# Shaping a nanobody against a NUMOD4 domain-containing protein

Our target is a NUMOD4 domain-containing protein from Streptomyces, possibly just one domain of it.

The target sequence: MRIGGGDRMSQPVITEEWRKIPGFKPIYEVSNFGEVRSWGHLAQGRTLNVRLHSVTGLPEVRVARKGQRGCRAEYVHKLVALAFPEEEK

The starting nanobody: QVQLQESGGGLVQAGGSLRLSCAASGFTGRINPMGWYRQAPGKEREFVAAISSLGLIYYADSVKGRFTISRDNAKNTVYLQMNSLKPEDTAVYYCAAEEPGSDAGFDYWGQGTQVTVSS

This is the structural model for those sequences.
């Protein structure tokens, strides 16, 4: 447990968990620690490079949605929110 | 209707510290992310720091190691601890929150709090 850990009394030890990203090609996974990886032919689970959005300063990765040709920049925090909706519970 | 209220700004000598707070009210769902931006006179508003609902933290390079963002989910409040302040940190600091489903970035903004760092 490296980030997102806390001193909340009800929280168990947080370990990194990887999930597929709803709406995106199944080769992509995102972790609860904010890392994105690809299982495409050559990637073999490689973590994708993060670039900062020039205006907002927030980190982005280039990934493709299902049915999309080519990759587009997507905010990491949005990908995490899609895969880990537990904050709504 | 979401409201964001900043506090904690002021005048401080270079090398000093300030702690900003931003309280959110009117919250109707998950705010993700909340963050801080700043604007100096005659300049574009620039990103400072953000924290997600899951606690993931992002900083602008210019403030890494000097500023610390944190969040108290029970109070819907985000804090910015600013250490080792420099005159170039002088700006109005705005708290911001993203509209759910938006791709355009932050849609809710506070009124701003002035931070002035004298040399």
């Amino acid at each position: 447990m490296r980030i997102g850990g806390g001193d909340r009394m009800s929280q168990p030890v947080i370990t990194e968990e990887w999930r597929k990203i709803p709406g995106f090609k199944p080769i992509y996974e995102v972790s609860n620690f904010g890392e994105v990886r690809s299982w495409g032919h050559l990637a073999q689970g490689r973590t994708l490079n993060v670039r900062l959005h020039s205006v907002t300063g927030l980190p982005e990765v280039r990934v493709a949605r299902k049915g999309q040709r080519g990759c587009r920049a997507e905010y990491v925090h949005k990908l995490v929110a899609l895969a880990f909706p537990e904050e709504e519970k | 209707q979401v409201q964001l209220q900043e506090s904690g700004g002021g005048l401080v000598q270079a090398g000093g510290s300030l702690r900003l707070s931003c309280a959110a009210s009117g919250f109707t769902g998950r705010i993700n992310p909340m963050g801080w931006y700043r604007q100096a006179p005659g300049k574009e508003r620039e990103f400072v720091a953000a924290i997600s609902s899951l606690g993931l933290i992002y900083y602008a390079d210019s403030v890494k190691g000097r500023f610390t963002i944190s969040r108290d989910n029970a109070k819907n409040t985000v804090y910015l601890q600013m250490n080792s302040l420099k005159p170039e940190d002088t700006a109005v600091y705005y708290c911001a929150a993203e509209e759910p489903g938006s791709d355009a970035g932050f849609d809710y903004w506070g009124q701003g709090t002035q931070v002035t760092v004298s040399s």

The site we are concerned with includes a helical stretch of the target from V76 to A81, strand residues such as L58, P59 and Y75, and loops around F33, T56 and F84 to E88. Numbering is sequential along each chain and follows no antibody scheme.

Every structure and outcome here is computed rather than measured, by comparing predicted interfaces. Each step mutates the best nanobody so far, which we call the baseline. We begin with one that has no reliably predicted position on the target.

## Around the binding loops

Step 1 is S53→L, in CDR2, and predicted binding is on par with the baseline. A small hydroxyl gives way to a hydrophobic branch, but neither version is placed with confidence, so we have no contacts to interpret. We keep the serine.

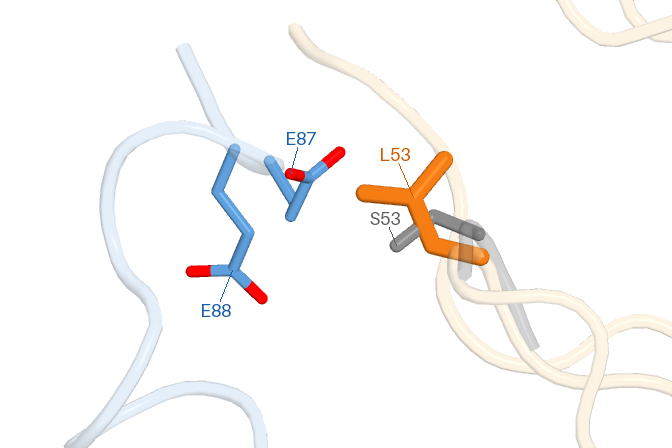
S53→L is shown with target E87 and E88, with the old side chain gray, the new one orange and target residues blue. The close-ups each come from a single predicted structure, whose polar contacts are dashed; the text goes by what most predictions agree on, which may be fewer bonds.

Step 2 is R30→Y + P33→T, both in CDR1, and the computed verdict is neutral. We trade a positive charge for an aromatic ring and a rigid proline for a small polar residue. The placement remains uncertain, and the baseline stands.

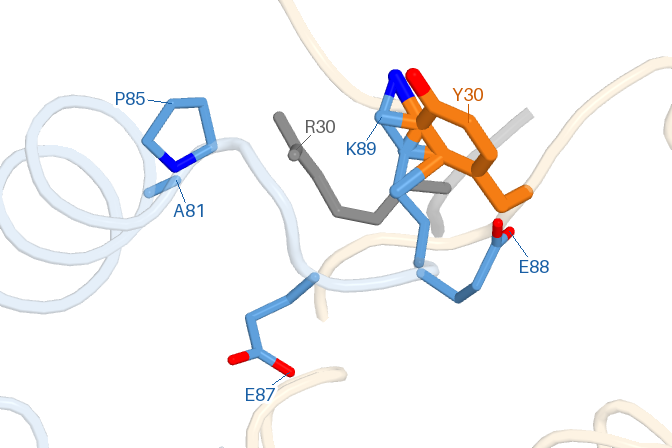
R30→Y is shown with target A81, P85, E87, E88 and K89.

In step 3, R30→A + F106→W, predicted affinity goes down. CDR1 loses a long, charged side chain while CDR3 gains a larger ring. Without a dependable complex we cannot explain the loss, and we keep neither mutation.

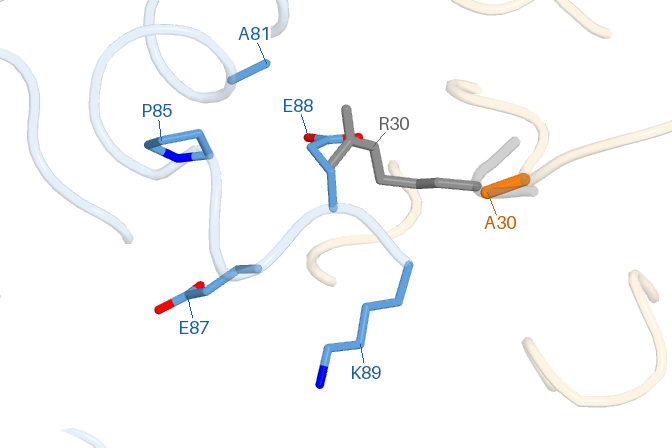
R30→A is shown with target A81, P85, E87, E88 and K89.

Step 4 gives us L56→Q + Y58→Q, and this nanobody is expected to bind less avidly than the baseline. Two CDR2 side chains become polar amides. Losing hydrophobic surface may matter, though we have no trustworthy contacts to check. We stay with the starting design.

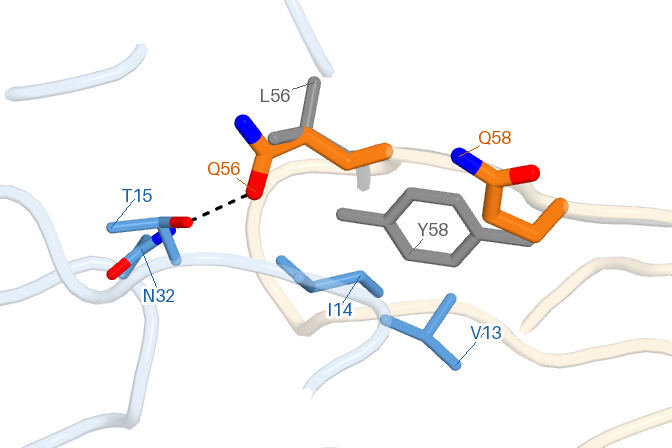
L56→Q + Y58→Q is shown with target V13, I14, T15 and N32, with the old binder laid onto the new pose.

## CDR2, CDR3 and the target helix

Step 5 is L54→K + P100→L + G105→A, and the prediction is far better binding. Where we had no settled complex, we now have one to inspect. In CDR2, K54 rests against target F84 and hydrogen-bonds to its backbone. Lysine suits that job, with a hydrocarbon stem for packing and an amine for a backbone carbonyl.

In CDR3, A105 lies against target Y75, using a methyl group that glycine lacks, while L100 only grazes target A81. Replacing a proline and a glycine may also reshape that loop. We cannot divide the credit among the three mutations, and all enter the new baseline.

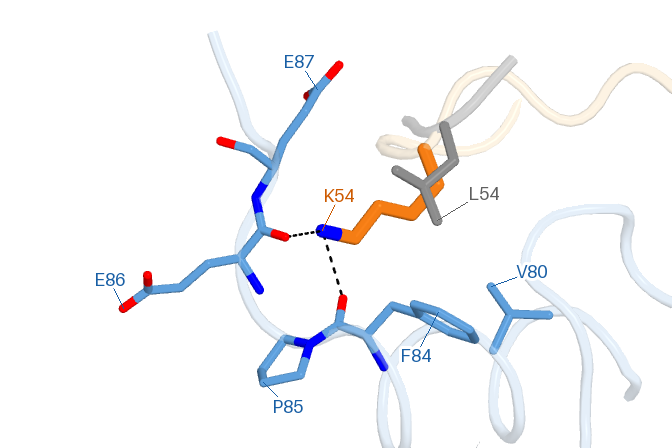
L54→K is shown with target V80 and F84 to E87.

In step 6, K54→V + Y58→G + D103→W, estimated affinity is far lower than the baseline's. Beforehand, binder K54 bonds to target F84, binder Y58 covers target L58 and P59, and binder D103 just reaches target K78. Afterward, the complex is no longer well defined. Valine's side chain cannot donate a hydrogen bond, glycine has no ring to pack, and tryptophan replaces an acid near a positive charge. Any of these could contribute, and we discard the set.

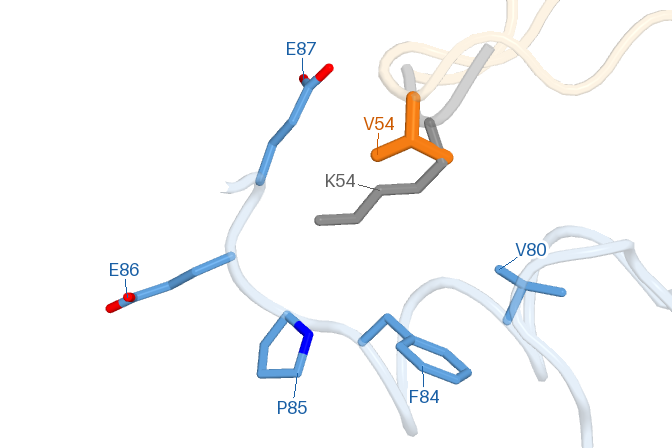
K54→V is shown with target V80 and F84 to E87, with the variant laid onto the earlier design's pose.

Step 7 is L56→Q + E98→H, and modelled binding is far worse than the baseline. Binder L56 normally sits against target F33 and V80, a hydrophobic patch that probably suits leucine better than glutamine. In CDR3, E98 packs against and hydrogen-bonds to target H77, and forms a salt bridge with target K78. A mostly neutral histidine cannot replace that charge pairing. The variant has no reliable placement, and either change could be responsible, so both original residues stay.

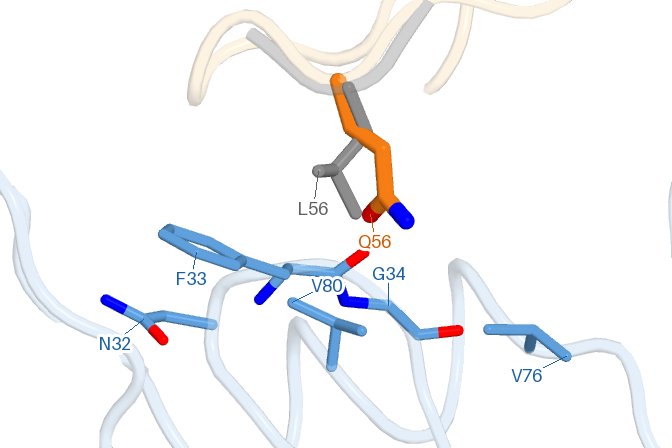
L56→Q is shown with target N32, F33, G34, V76 and V80, with the variant laid onto the earlier design's pose.

For step 8, S53→R + S102→T + A105→G, the computed verdict is strongly unfavorable. In the baseline, binder S53 has no consistent partner, S102 makes a backbone hydrogen bond with target K78, and A105 meets target Y75. The variant cannot be placed confidently. Arginine adds bulk and charge, threonine adds a branch beside the backbone, and glycine removes a packing methyl while loosening the loop. We cannot tell which matters most, and the baseline holds.

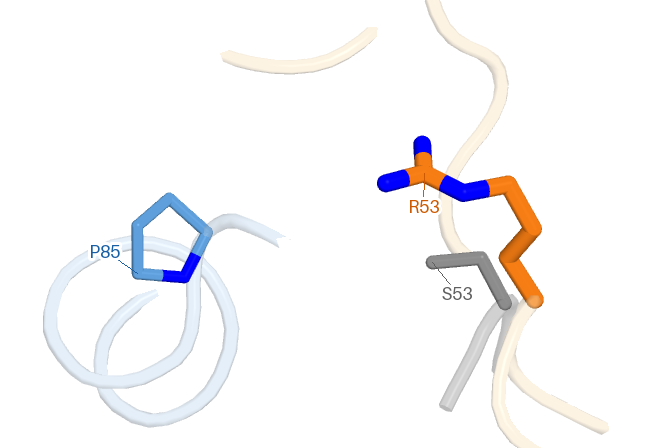
S53→R is shown with target P85, with the variant laid onto the earlier design's pose.

## CDR1 and its surroundings

Step 9 is P33→W alone, and predicted affinity goes down sharply. The binder's compact proline sits against target H77, whereas tryptophan leaves us without a dependable complex. A reasonable inference is that its double ring is too large for the space beside the helix. We keep proline.

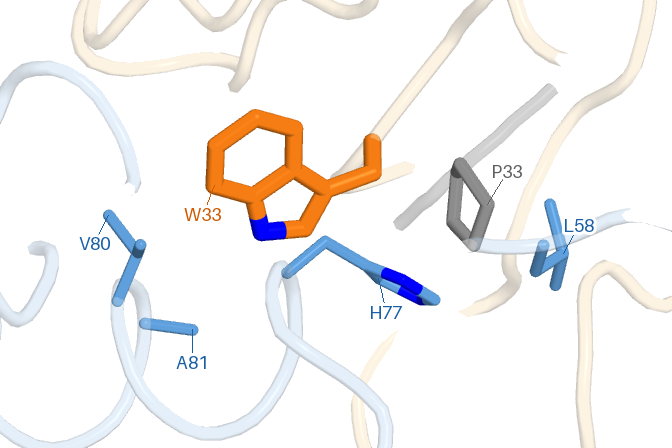
P33→W is shown with target L58, H77, V80 and A81.

Step 10 brings R30→P + F106→M, and the nanobody is expected to bind more avidly than the baseline. Binder R30 only brushes target E87, while P30 settles against target E86. In CDR3, F106 packs against target L58, which M106 hardly reaches. So one contact grows as another fades. Proline may steady CDR1, but the contacts do not tell us which mutation brings the gain. Both go into the baseline.

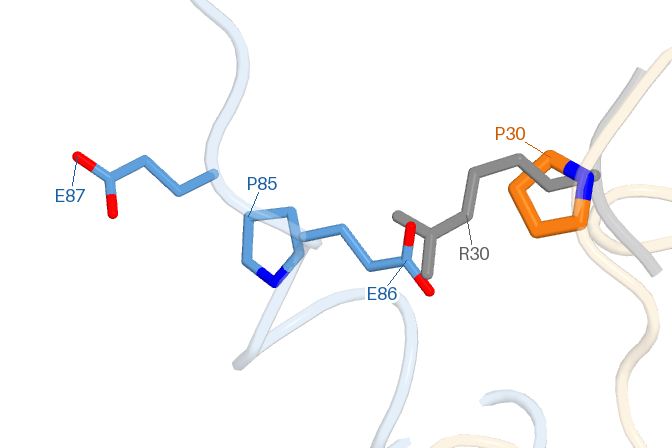
R30→P is shown with target P85, E86 and E87.

Step 11 is P30→K, and the prediction is essentially no difference. Lysine lies against target E86, as proline does, and binder S53 gains a hydrogen bond to that same glutamate. Notice that an extra hydrogen bond, even with a positive charge near an acidic loop, need not improve a design. Perhaps it only repays the cost of displacing water. We retain P30.

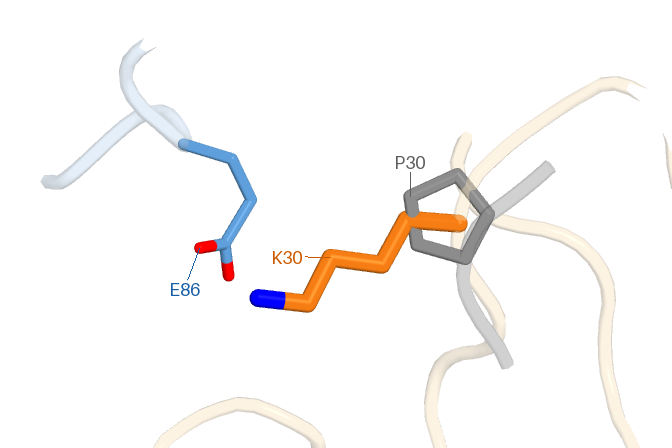
P30→K is shown with target E86.

In step 12, P30→R + K54→L + A105→G, estimated affinity is far lower than the baseline's. All three positions return to their starting residues, yet we still have a complex to read. Binder R30 loses proline's contact with target E86 and finds no lasting replacement. Binder L54 leans on target E87, giving up lysine's packing and hydrogen bond at F84. Binder G105 only skims target T56 and Y75, where alanine rested on the tyrosine.

The effects also spread: binder E98 stops packing against target H77, and binder A104 loses its backbone hydrogen bond with target K78. This suggests that the contacts support one another. We reject the set.

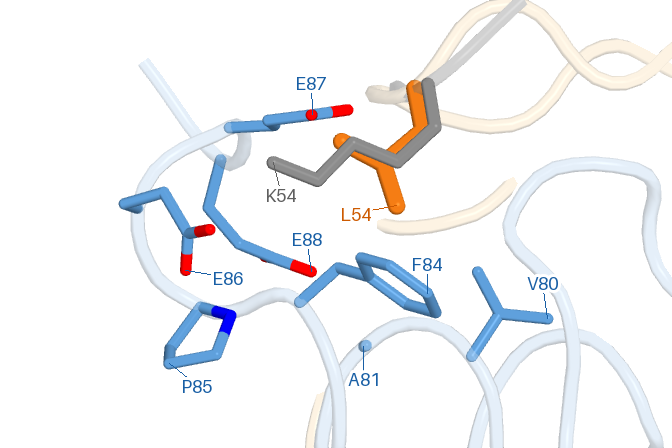
K54→L is shown with target V80, A81 and F84 to E88.

Step 13 is P33→L, and predicted binding is better than the baseline. Leucine keeps proline's contact with target H77 and also reaches target L58. Nearby, binder K54 gains packing against target V80, and binder L56 and Y58 both meet target H77, although framework F47 loses its contact with target T56.

Here the gain belongs to a single mutation. Leucine seems to fill space that proline leaves open, without tryptophan's bulk. L33 joins the baseline.

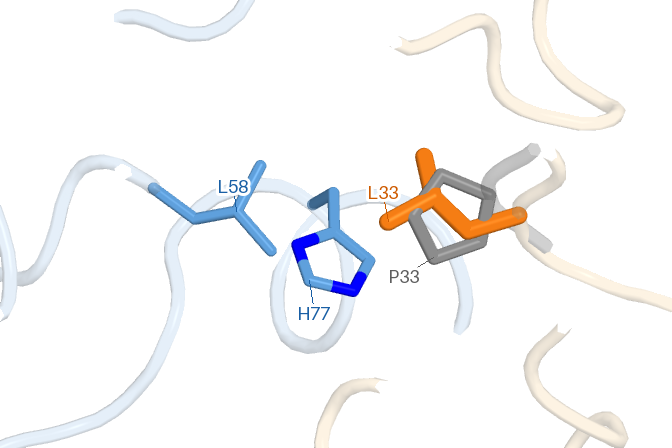
P33→L is shown with target L58 and H77.

## The strand face around target L58

For step 14, Y58→T + A105→S, the computed verdict is unfavorable. Binder Y58 spans target P59 and H77, but the shorter threonine reaches only P59. Serine at binder position 105 keeps alanine's contact with target Y75 and loses the one with T56. Binder E98 also stops packing against target K78. Binder K54 does gain a salt bridge with target E86, apparently too little to offset the lost packing. We keep the baseline.

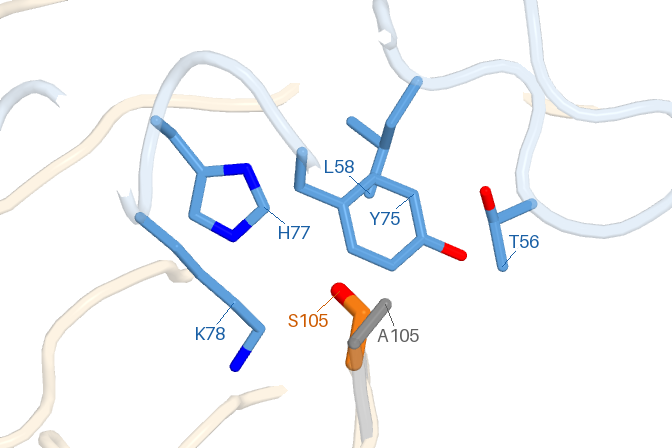
A105→S is shown with target T56, L58, Y75, H77 and K78.

In step 15, L33→T + Y58→V, predicted affinity drops steeply. In the baseline, binder L33 touches target L58 and H77, while binder Y58 touches target P59 and H77. Both replacements are shorter and branch close to the backbone, and the nanobody's position becomes uncertain. They probably cannot span strand and helix in the same way, though we cannot separate their effects. Neither is carried forward.

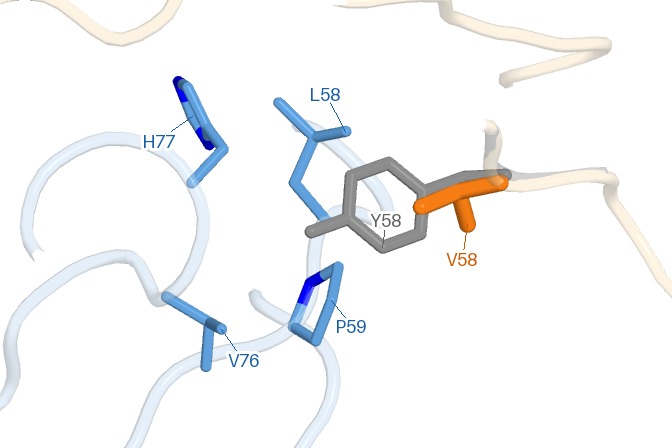
Y58→V is shown with target L58, P59, V76 and H77, with the variant laid onto the earlier design's pose.

Step 16 is A50→L + K54→S, both in CDR2, and this nanobody is expected to bind far less avidly than the baseline. Binder L50 packs against target L58, which alanine scarcely reaches, and binder Y58 gains contact there too. But binder S54 only grazes target V80, losing lysine's packing there and its hydrogen bonds to the backbone of target F84 and E86.

Binder F47, E98 and A105 also lose packing against target L58, K78 and T56, respectively. Serine is probably too short, and the added leucine may displace its neighbors. We keep neither.

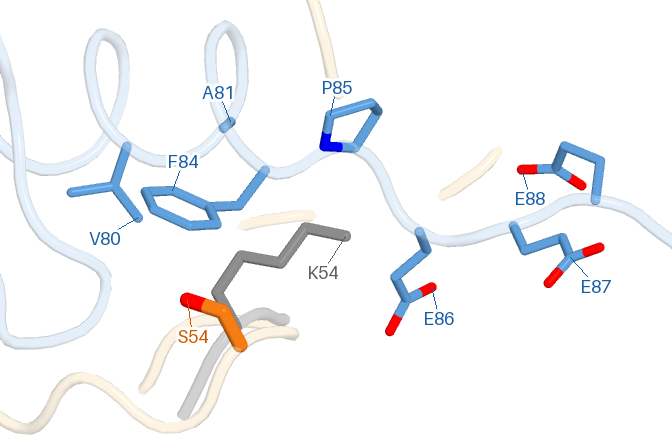
K54→S is shown with target V80, A81 and F84 to E88.

## The interface as a whole

The best design overall comes from step 13. It carries R30→P + P33→L + L54→K + P100→L + G105→A + F106→M, and it is predicted to bind far better than the start, with a confidently modelled interface.

Its sequence: QVQLQESGGGLVQAGGSLRLSCAASGFTGPINLMGWYRQAPGKEREFVAAISSKGLIYYADSVKGRFTISRDNAKNTVYLQMNSLKPEDTAVYYCAAEELGSDAAMDYWGQGTQVTVSS

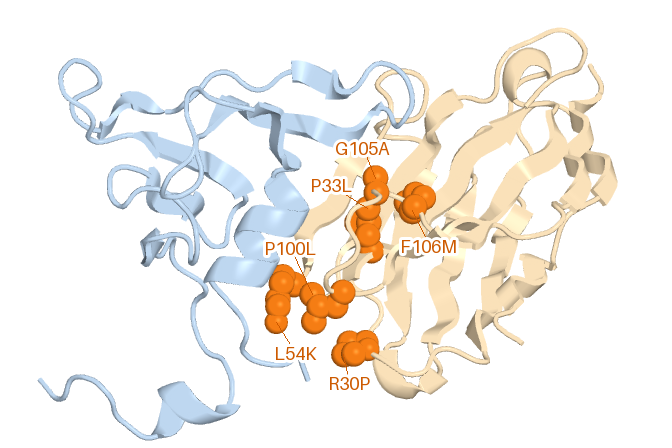
The whole final complex is shown with the target pale blue, the binder pale orange and side chains that differ from the start as orange spheres.

So what does this target want? Around target H77, the predictions favor hydrophobic side chains of fitting size. Binder L33 links that histidine to target L58, and it is our clearest result because it was tested alone. Binder L56 covers target F33 and V80, while the aromatic Y58 spans target P59 and H77.

Around that core, the predictions favor a long hydrogen-bond donor, binder K54, for the backbone of target F84 and E86, and an acid, binder E98, for target H77 and K78. They also favor a small nonpolar residue, binder A105, against target T56 and Y75. These preferences are inferred from contacts and combined mutations. Binder S102 and A104 add backbone hydrogen bonds with target K78, and framework Y37 and F47, never mutated here, meet target T56 to L58. Binder position 30 accepts proline or lysine about equally.

The predictions argue against tryptophan at binder position 33, and against combinations that shorten 54 or 58, make 56 polar, remove the acid at 98 or return 105 to glycine. They favor preserving this whole network over gaining a new contact at its expense.